# Nanobody design review: fluorescence recovery protein

The target was the fluorescence recovery protein of Cyanophyceae.

Target sequence: MMQVSEITWTETEKEIAQQAFKKAYDREIMALIDYVQDQSDKIAKIEDVWYLHDFLSARRHQIDGKYDYRYSVLLFVFAQLLKEGWLYLEDIQGLEREKVSKISALSRM

Starting nanobody, numbered sequentially along the chain: QVQLQESGGGLVEAGGSLRLSCLGSGLYSDLVSYGWFRQAPGKEREFVASILRSRDSTNYADSVKGRFTISRDNAKNTVYLQMSSLKPEDTAVYYCAGRRFSSGAVWGQGTQVTVSS

In silico complex, binder last:
Amino acid sequence: MMQVSEITWTETEKEIAQQAFKKAYDREIMALIDYVQDQSDKIAKIEDVWYLHDFLSARRHQIDGKYDYRYSVLLFVFAQLLKEGWLYLEDIQGLEREKVSKISALSRM
Amino acid sequence: QVQLQESGGGLVEAGGSLRLSCLGSGLYSDLVSYGWFRQAPGKEREFVASILRSRDSTNYADSVKGRFTISRDNAKNTVYLQMSSLKPEDTAVYYCAGRRFSSGAVWGQGTQVTVSS
């Protein structure tokens, strides 16, 4: 049995959430690409190459795990993205007020 | 450890201009993008502007587009917010933020901007 009483998402809210999720993702990916380009320009020795390899491996695992689009955990995903600064409150303003408030409160934990 | 410190806030008449600065120290090189946020009394903190660490790719809240400009000087570990055509609605505490990939954003302590009508 699904726990409907905890979280429900209207069709309008699902559209808002999908766009917010994509905006946060795109912001982080653009910053990652910028960082890789900057670090590549600064490679001078083999240790710099191994650093970049290890960095990218870790970032891929982090991004794959963090961007979890399941509605059961989505408030926590948004709270983490808000805390990290990839998601903005205005991205989710069309969600129910209680959802926005919970996301904001969780981001401060 | 990264620390950010804002400066340049103050009282200004509507239509006026201010330039905010955000000086970074410590592990500033870990930051991958920079931003300005603001919080008016009784409201949640809201996004104002952002810029990437290396590219001049900027983003602005709709409410400030055309009036505010974010920039950075990486040699000085400093981010700027040039504010013009200020309105009473811009009154807030302005926070500098830096983003990292592996942990929460880094925040300054804030600087008060007050725009009188």

Every structure and binding outcome here was computed, and none was measured.

## The CDR loops around target Tyr35 and Trp86

For the mutant combining V32L in CDR1 with R99Y in CDR3, binding was expected to be far weaker than the starting design's. Binder Val32 had rested against target Tyr35 and Trp86, while binder Arg99 lay against target Gly85 and Trp86 and hydrogen-bonded to the Gly85 backbone and Tyr88. The mutant could not be placed reliably, and neither substitution could be blamed alone. The start remained the running best.

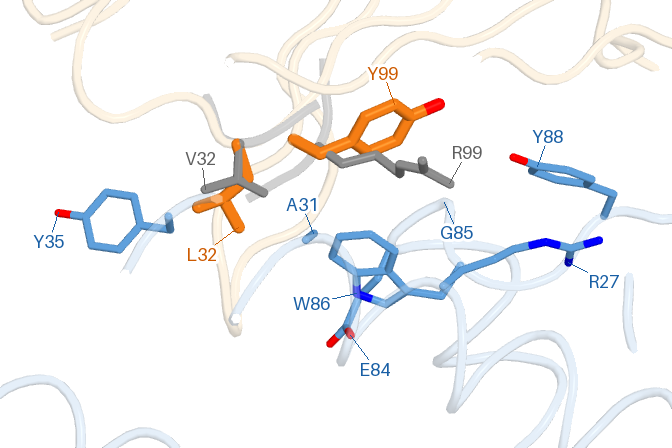
V32L and R99Y near target Tyr35, Gly85, Trp86 and Tyr88, with old side chains gray, new ones orange and target residues blue. Throughout, dashed lines are the polar contacts of just the one model drawn; only those that persist from model to model count as bonds in the text.

The predicted outcome of F101M in CDR3 was a large loss of affinity. Binder Phe101 had nestled among target Glu28, Ala31, Leu32, Tyr35, Phe55, Arg59 and Trp86. Methionine gave no dependable pose, suggesting that a flexible hydrophobic chain could not replace a flat ring in this partly aromatic pocket.

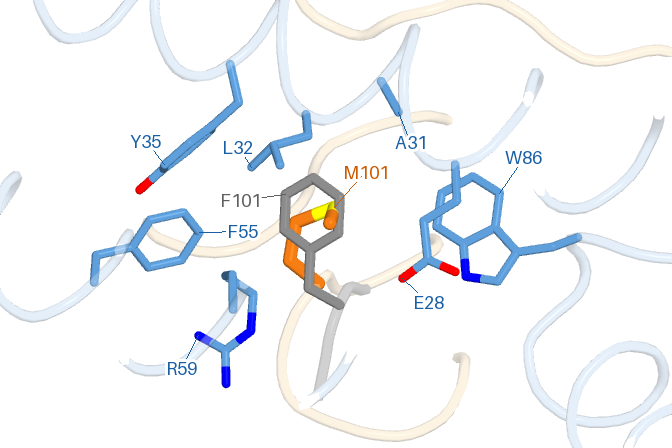
F101M among target Leu32, Tyr35, Phe55 and Trp86.

Modelled binding with L52R in CDR2 and R99K worsened sharply, leaving the pose uncertain. Binder Leu52 had touched target Ala31 and Asp34. Arginine may have been too long or polar there, or lysine may have missed Arg99's hydrogen bonds despite keeping its charge.

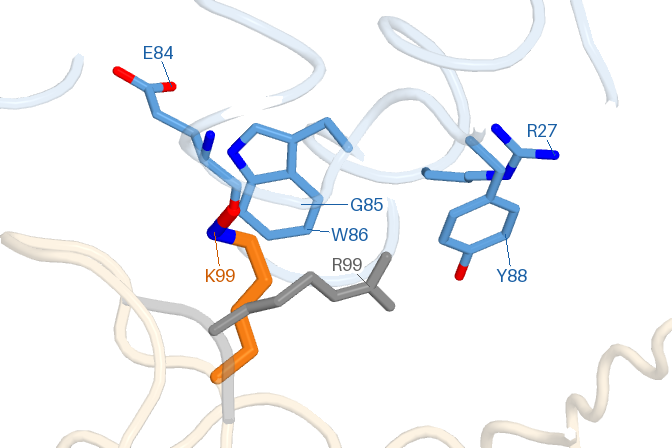
R99K beside target Gly85, Trp86 and Tyr88.

With V32T and the CDR2 substitution S50N, expected binding was much weaker than the running best's. Threonine kept contact with target Trp86 but lost Tyr35, while binder position 50 only grazed target Tyr88 before and after. Hydrogen bonds from binder Ala105 to target Lys83 and binder Ser54 to target Asp38 disappeared, though Ser54 gained one to Asp34. A hydroxyl may have suited the aromatic neighbours less than valine's methyl group.

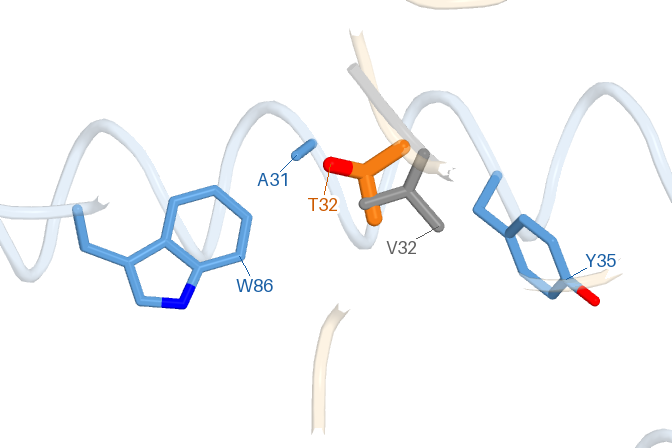
V32T beside target Ala31, Tyr35 and Trp86.

For F101H with A105V, both in CDR3, the prediction was a steep drop in affinity, with no trustworthy pose. Histidine offered the pocket a smaller, more polar ring, and branched valine might have disturbed the backbone bond between binder Ala105 and target Lys83. Their effects could not be separated.

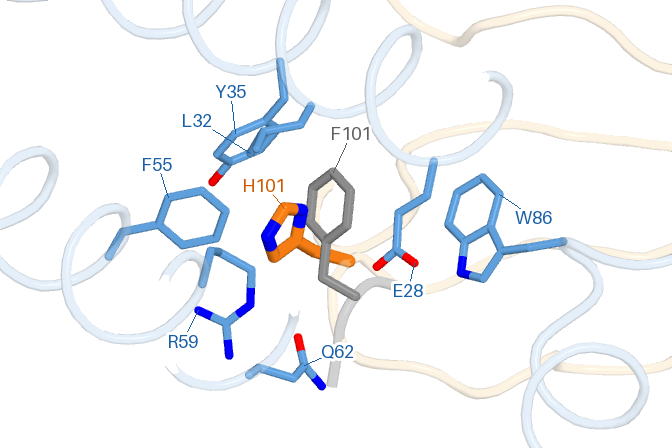
F101H laid onto the earlier pose, near target Tyr35, Phe55 and Trp86.

Computed binding with V32S alone worsened greatly. Like threonine, serine kept target Trp86 and lost Tyr35, and binder Ser54 traded its hydrogen bond to target Asp38 for one to Asp34. Binder Phe101 also lost touch with target Glu28, and a new backbone hydrogen bond from binder Ser29 to target Tyr35 did not compensate. Position 32 seemed to need valine's nonpolar bulk.

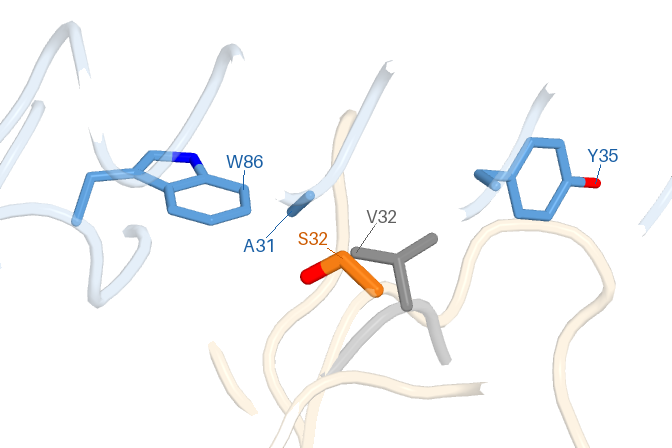
V32S beside target Ala31, Tyr35 and Trp86.

The mutant carrying F101K and A105H was expected to bind far more weakly than the running best. With no reliable pose, contacts could not explain this, but burying lysine's charge in a largely hydrophobic pocket would plausibly be costly. The larger residue at 105 may have contributed.

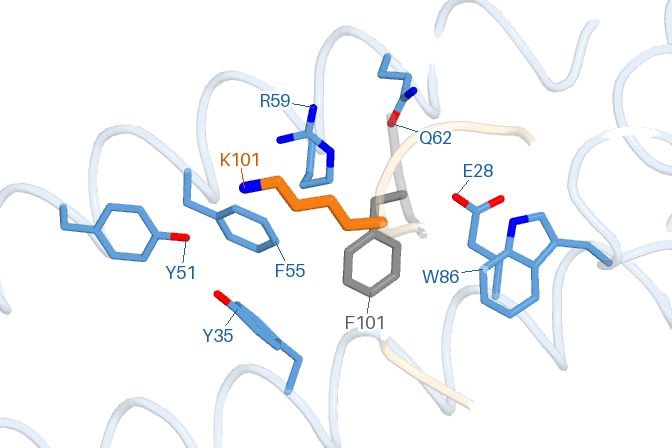
F101K laid onto the earlier pose, near target Tyr35, Phe55, Arg59 and Trp86.

## CDR2 and the target helix bearing Asp34

The predicted outcome of S54F with R55K was a gain of affinity. Binder Ser54 had hydrogen-bonded to target Asp38; phenylalanine instead lay across Asp34, Tyr35 and Asp38. At binder position 55, lysine exchanged arginine's salt bridge with target Asp34 for a hydrogen bond to Gln37. Both positions kept their backbone bonds to Asp34.

Nearby, binder Arg53 lost its contact with target Tyr35 and its salbridge-forming approach to Asp38, but also escaped the like charge of Lys42. Broader packing and less repulsion may have outweighed the lost polar contacts, though neither substitution was isolated. Both were carried forward in the new running best.

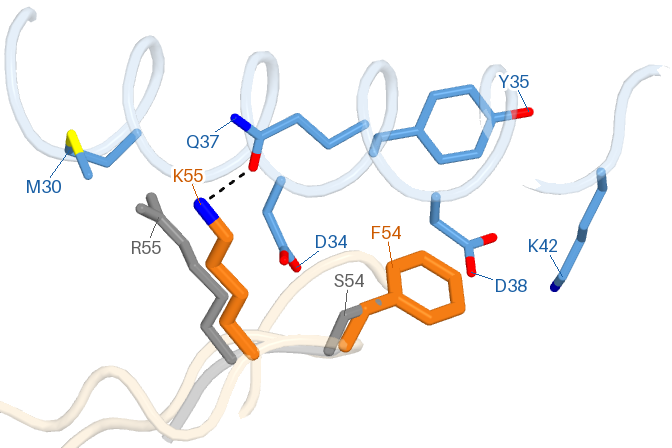
S54F and R55K along target Asp34, Tyr35, Gln37 and Asp38.

## CDR3, the aromatic pocket and the stretch around target Lys83

Modelled binding with G104P improved. Glycine had only brushed target Lys83 and Glu84, whereas proline settled against Lys83. The hydrogen bond to target Gln62 passed from the binder's Phe101 backbone to Ser102. Proline added nonpolar surface and may have stiffened the loop in a useful shape. It joined S54F and R55K in the running best.

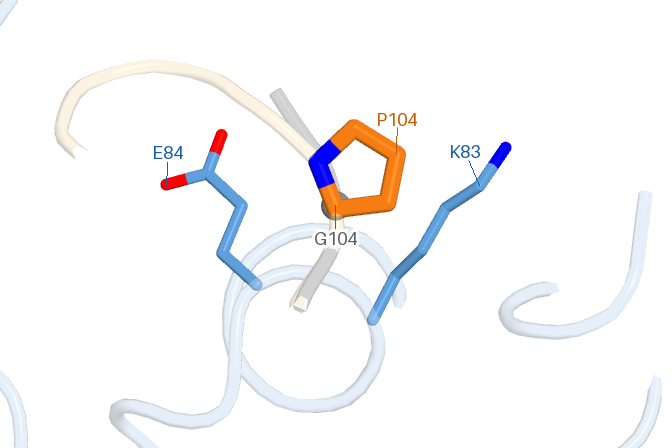
G104P beside target Lys83 and Glu84.

For R99S, expected binding was about level with the running best's. Serine gave up arginine's hydrogen bonds to target Gly85 and Tyr88, but stayed against Trp86 and bonded to the Glu84 backbone. Arginine thus appeared dispensable in this background, although the running best retained it.

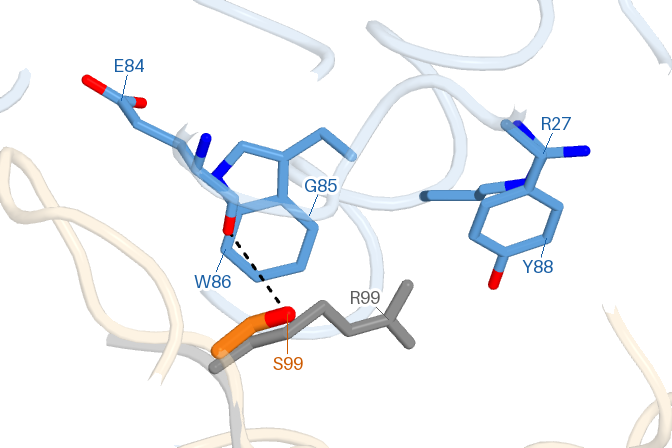
R99S near target Glu84, Gly85, Trp86 and Tyr88.

F101V with S103N brought a large predicted loss of affinity. Binder Phe101 had filled the pocket and Ser103 had skimmed target Glu84, but neither replacement held a steady contact. The pose shifted, breaking hydrogen bonds from binder Arg53, Lys55 and Ser102 to target Asp34, Gln37 and Gln62, respectively. Valine was probably too short to anchor the loop, though S103N may have shared the blame.

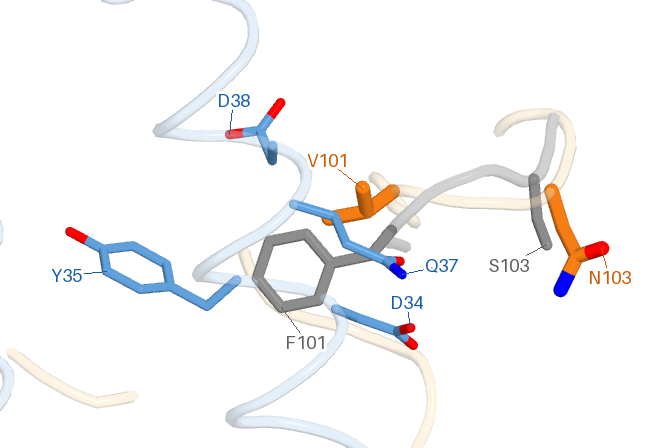
F101V and S103N, with the old binder laid onto the new pose and target Asp34, Tyr35, Gln37 and Asp38 drawn.

Computed binding with F101R worsened drastically, and no convincing pose emerged. Arginine's tip is flat, but its charge was presumably unwelcome among target Leu32, Phe55 and Trp86 and close to the positive Arg59.

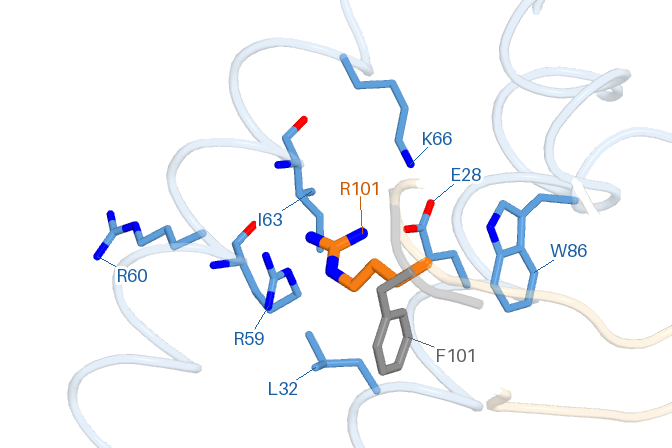
F101R laid onto the earlier pose, near target Leu32, Arg59 and Trp86.

The P104Y mutant was expected to bind much more weakly than the running best. Proline had leaned on target Lys83; with tyrosine, the binder could not be positioned with confidence. Excess bulk or the loss of proline's backbone constraint could have been responsible.

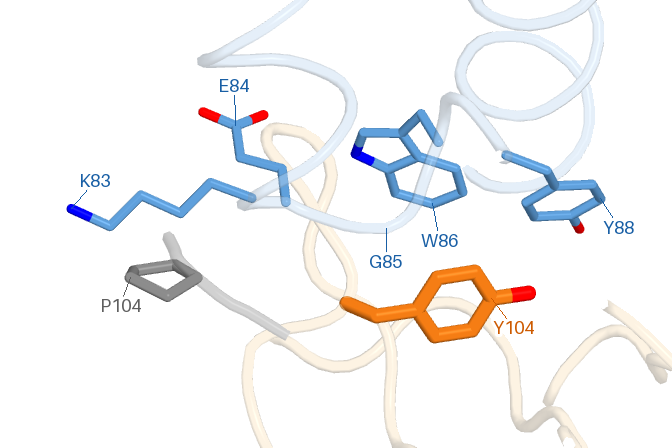
P104Y laid onto the earlier pose, near target Lys83, Glu84 and Trp86.

For S103H, the prediction was essentially unchanged affinity. Histidine, like serine, scarcely reached target Glu84, suggesting that this side chain contributed little to the interface. The running best kept serine.

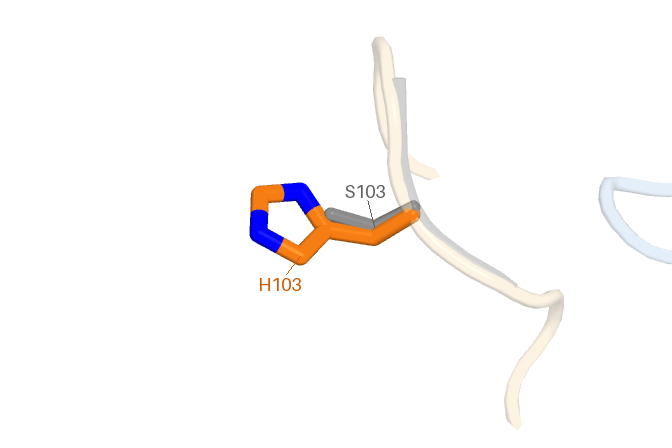
S103H, with no target residue close enough to be drawn.

## Contacts at target Asp34 and Lys83

Modelled binding with K55R and P104L worsened. Binder Arg55 regained its packing and salt bridge with target Asp34 while keeping the bond to Gln37, and binder Leu104 still touched target Lys83. These contacts did not explain the decline. Losing proline's rigidity was one possibility, but the paired substitutions left the cause open.

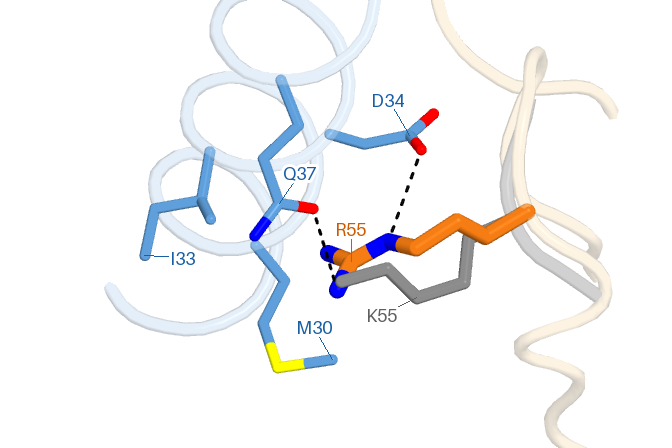
K55R beside target Met30, Asp34 and Gln37.

With A105Y, expected binding was far weaker than the running best's. Tyrosine preserved alanine's backbone bond to target Lys83, added packing against Glu84 and Gly85, and hydrogen-bonded to the Gly85 backbone. However, binder Arg99 stopped packing against target Gly85, and binder Arg53 lost its backbone bond to target Asp34. The large ring may have won local contacts at the expense of the wider fit.

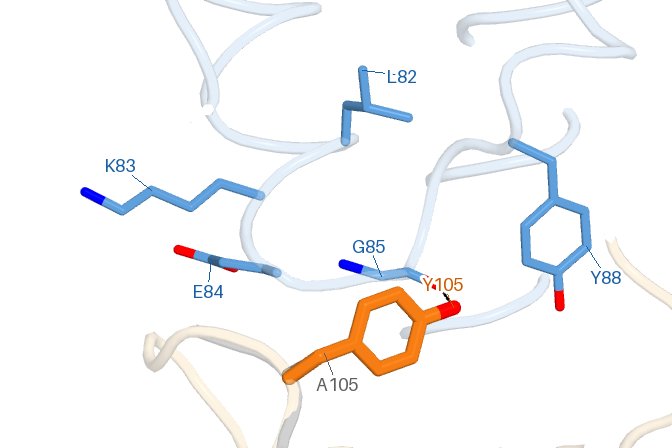
A105Y beside target Lys83, Glu84 and Gly85.

## The whole interface

The best design overall carried S54F, R55K and G104P. It had a confidently modelled interface and was predicted to bind better than the start.

Final sequence: QVQLQESGGGLVEAGGSLRLSCLGSGLYSDLVSYGWFRQAPGKEREFVASILRFKDSTNYADSVKGRFTISRDNAKNTVYLQMSSLKPEDTAVYYCAGRRFSSPAVWGQGTQVTVSS

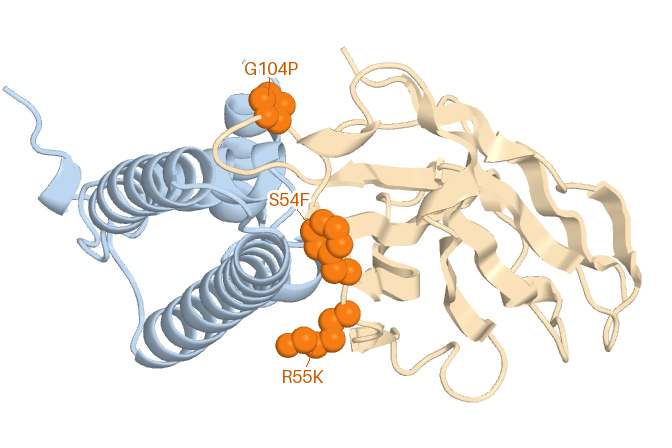
The final complex, with the target pale blue, the binder pale orange and the side chains of S54F, R55K and G104P as orange spheres.

Above all, the predictions favored phenylalanine at binder position 101, in the pocket lined by target Leu32, Tyr35, Phe55 and Trp86. Every mutant that replaced it fared far worse. They also favored compact, nonpolar valine at 32 against target Trp86.

Along the target's Asp34 helix, they preferred binder Phe54 and Lys55 as a pair, combining aromatic packing with a hydrogen bond to target Gln37 and backbone bonds to Asp34. Beside target Lys83, they favored rigid proline at binder position 104 and small alanine at 105. Position 99 accepted arginine or serine, both hydrogen bond donors, and 103 accepted serine or histidine. Binder Leu52 was never varied alone, and the framework contacts of Phe37, Glu44 and Phe47 with target Tyr88 to Glu90 went untested.

The predictions argued against charged, smaller or nonaromatic residues at 101, small polar ones at 32, and bulky rings at 104 or 105, even where a ring added contacts.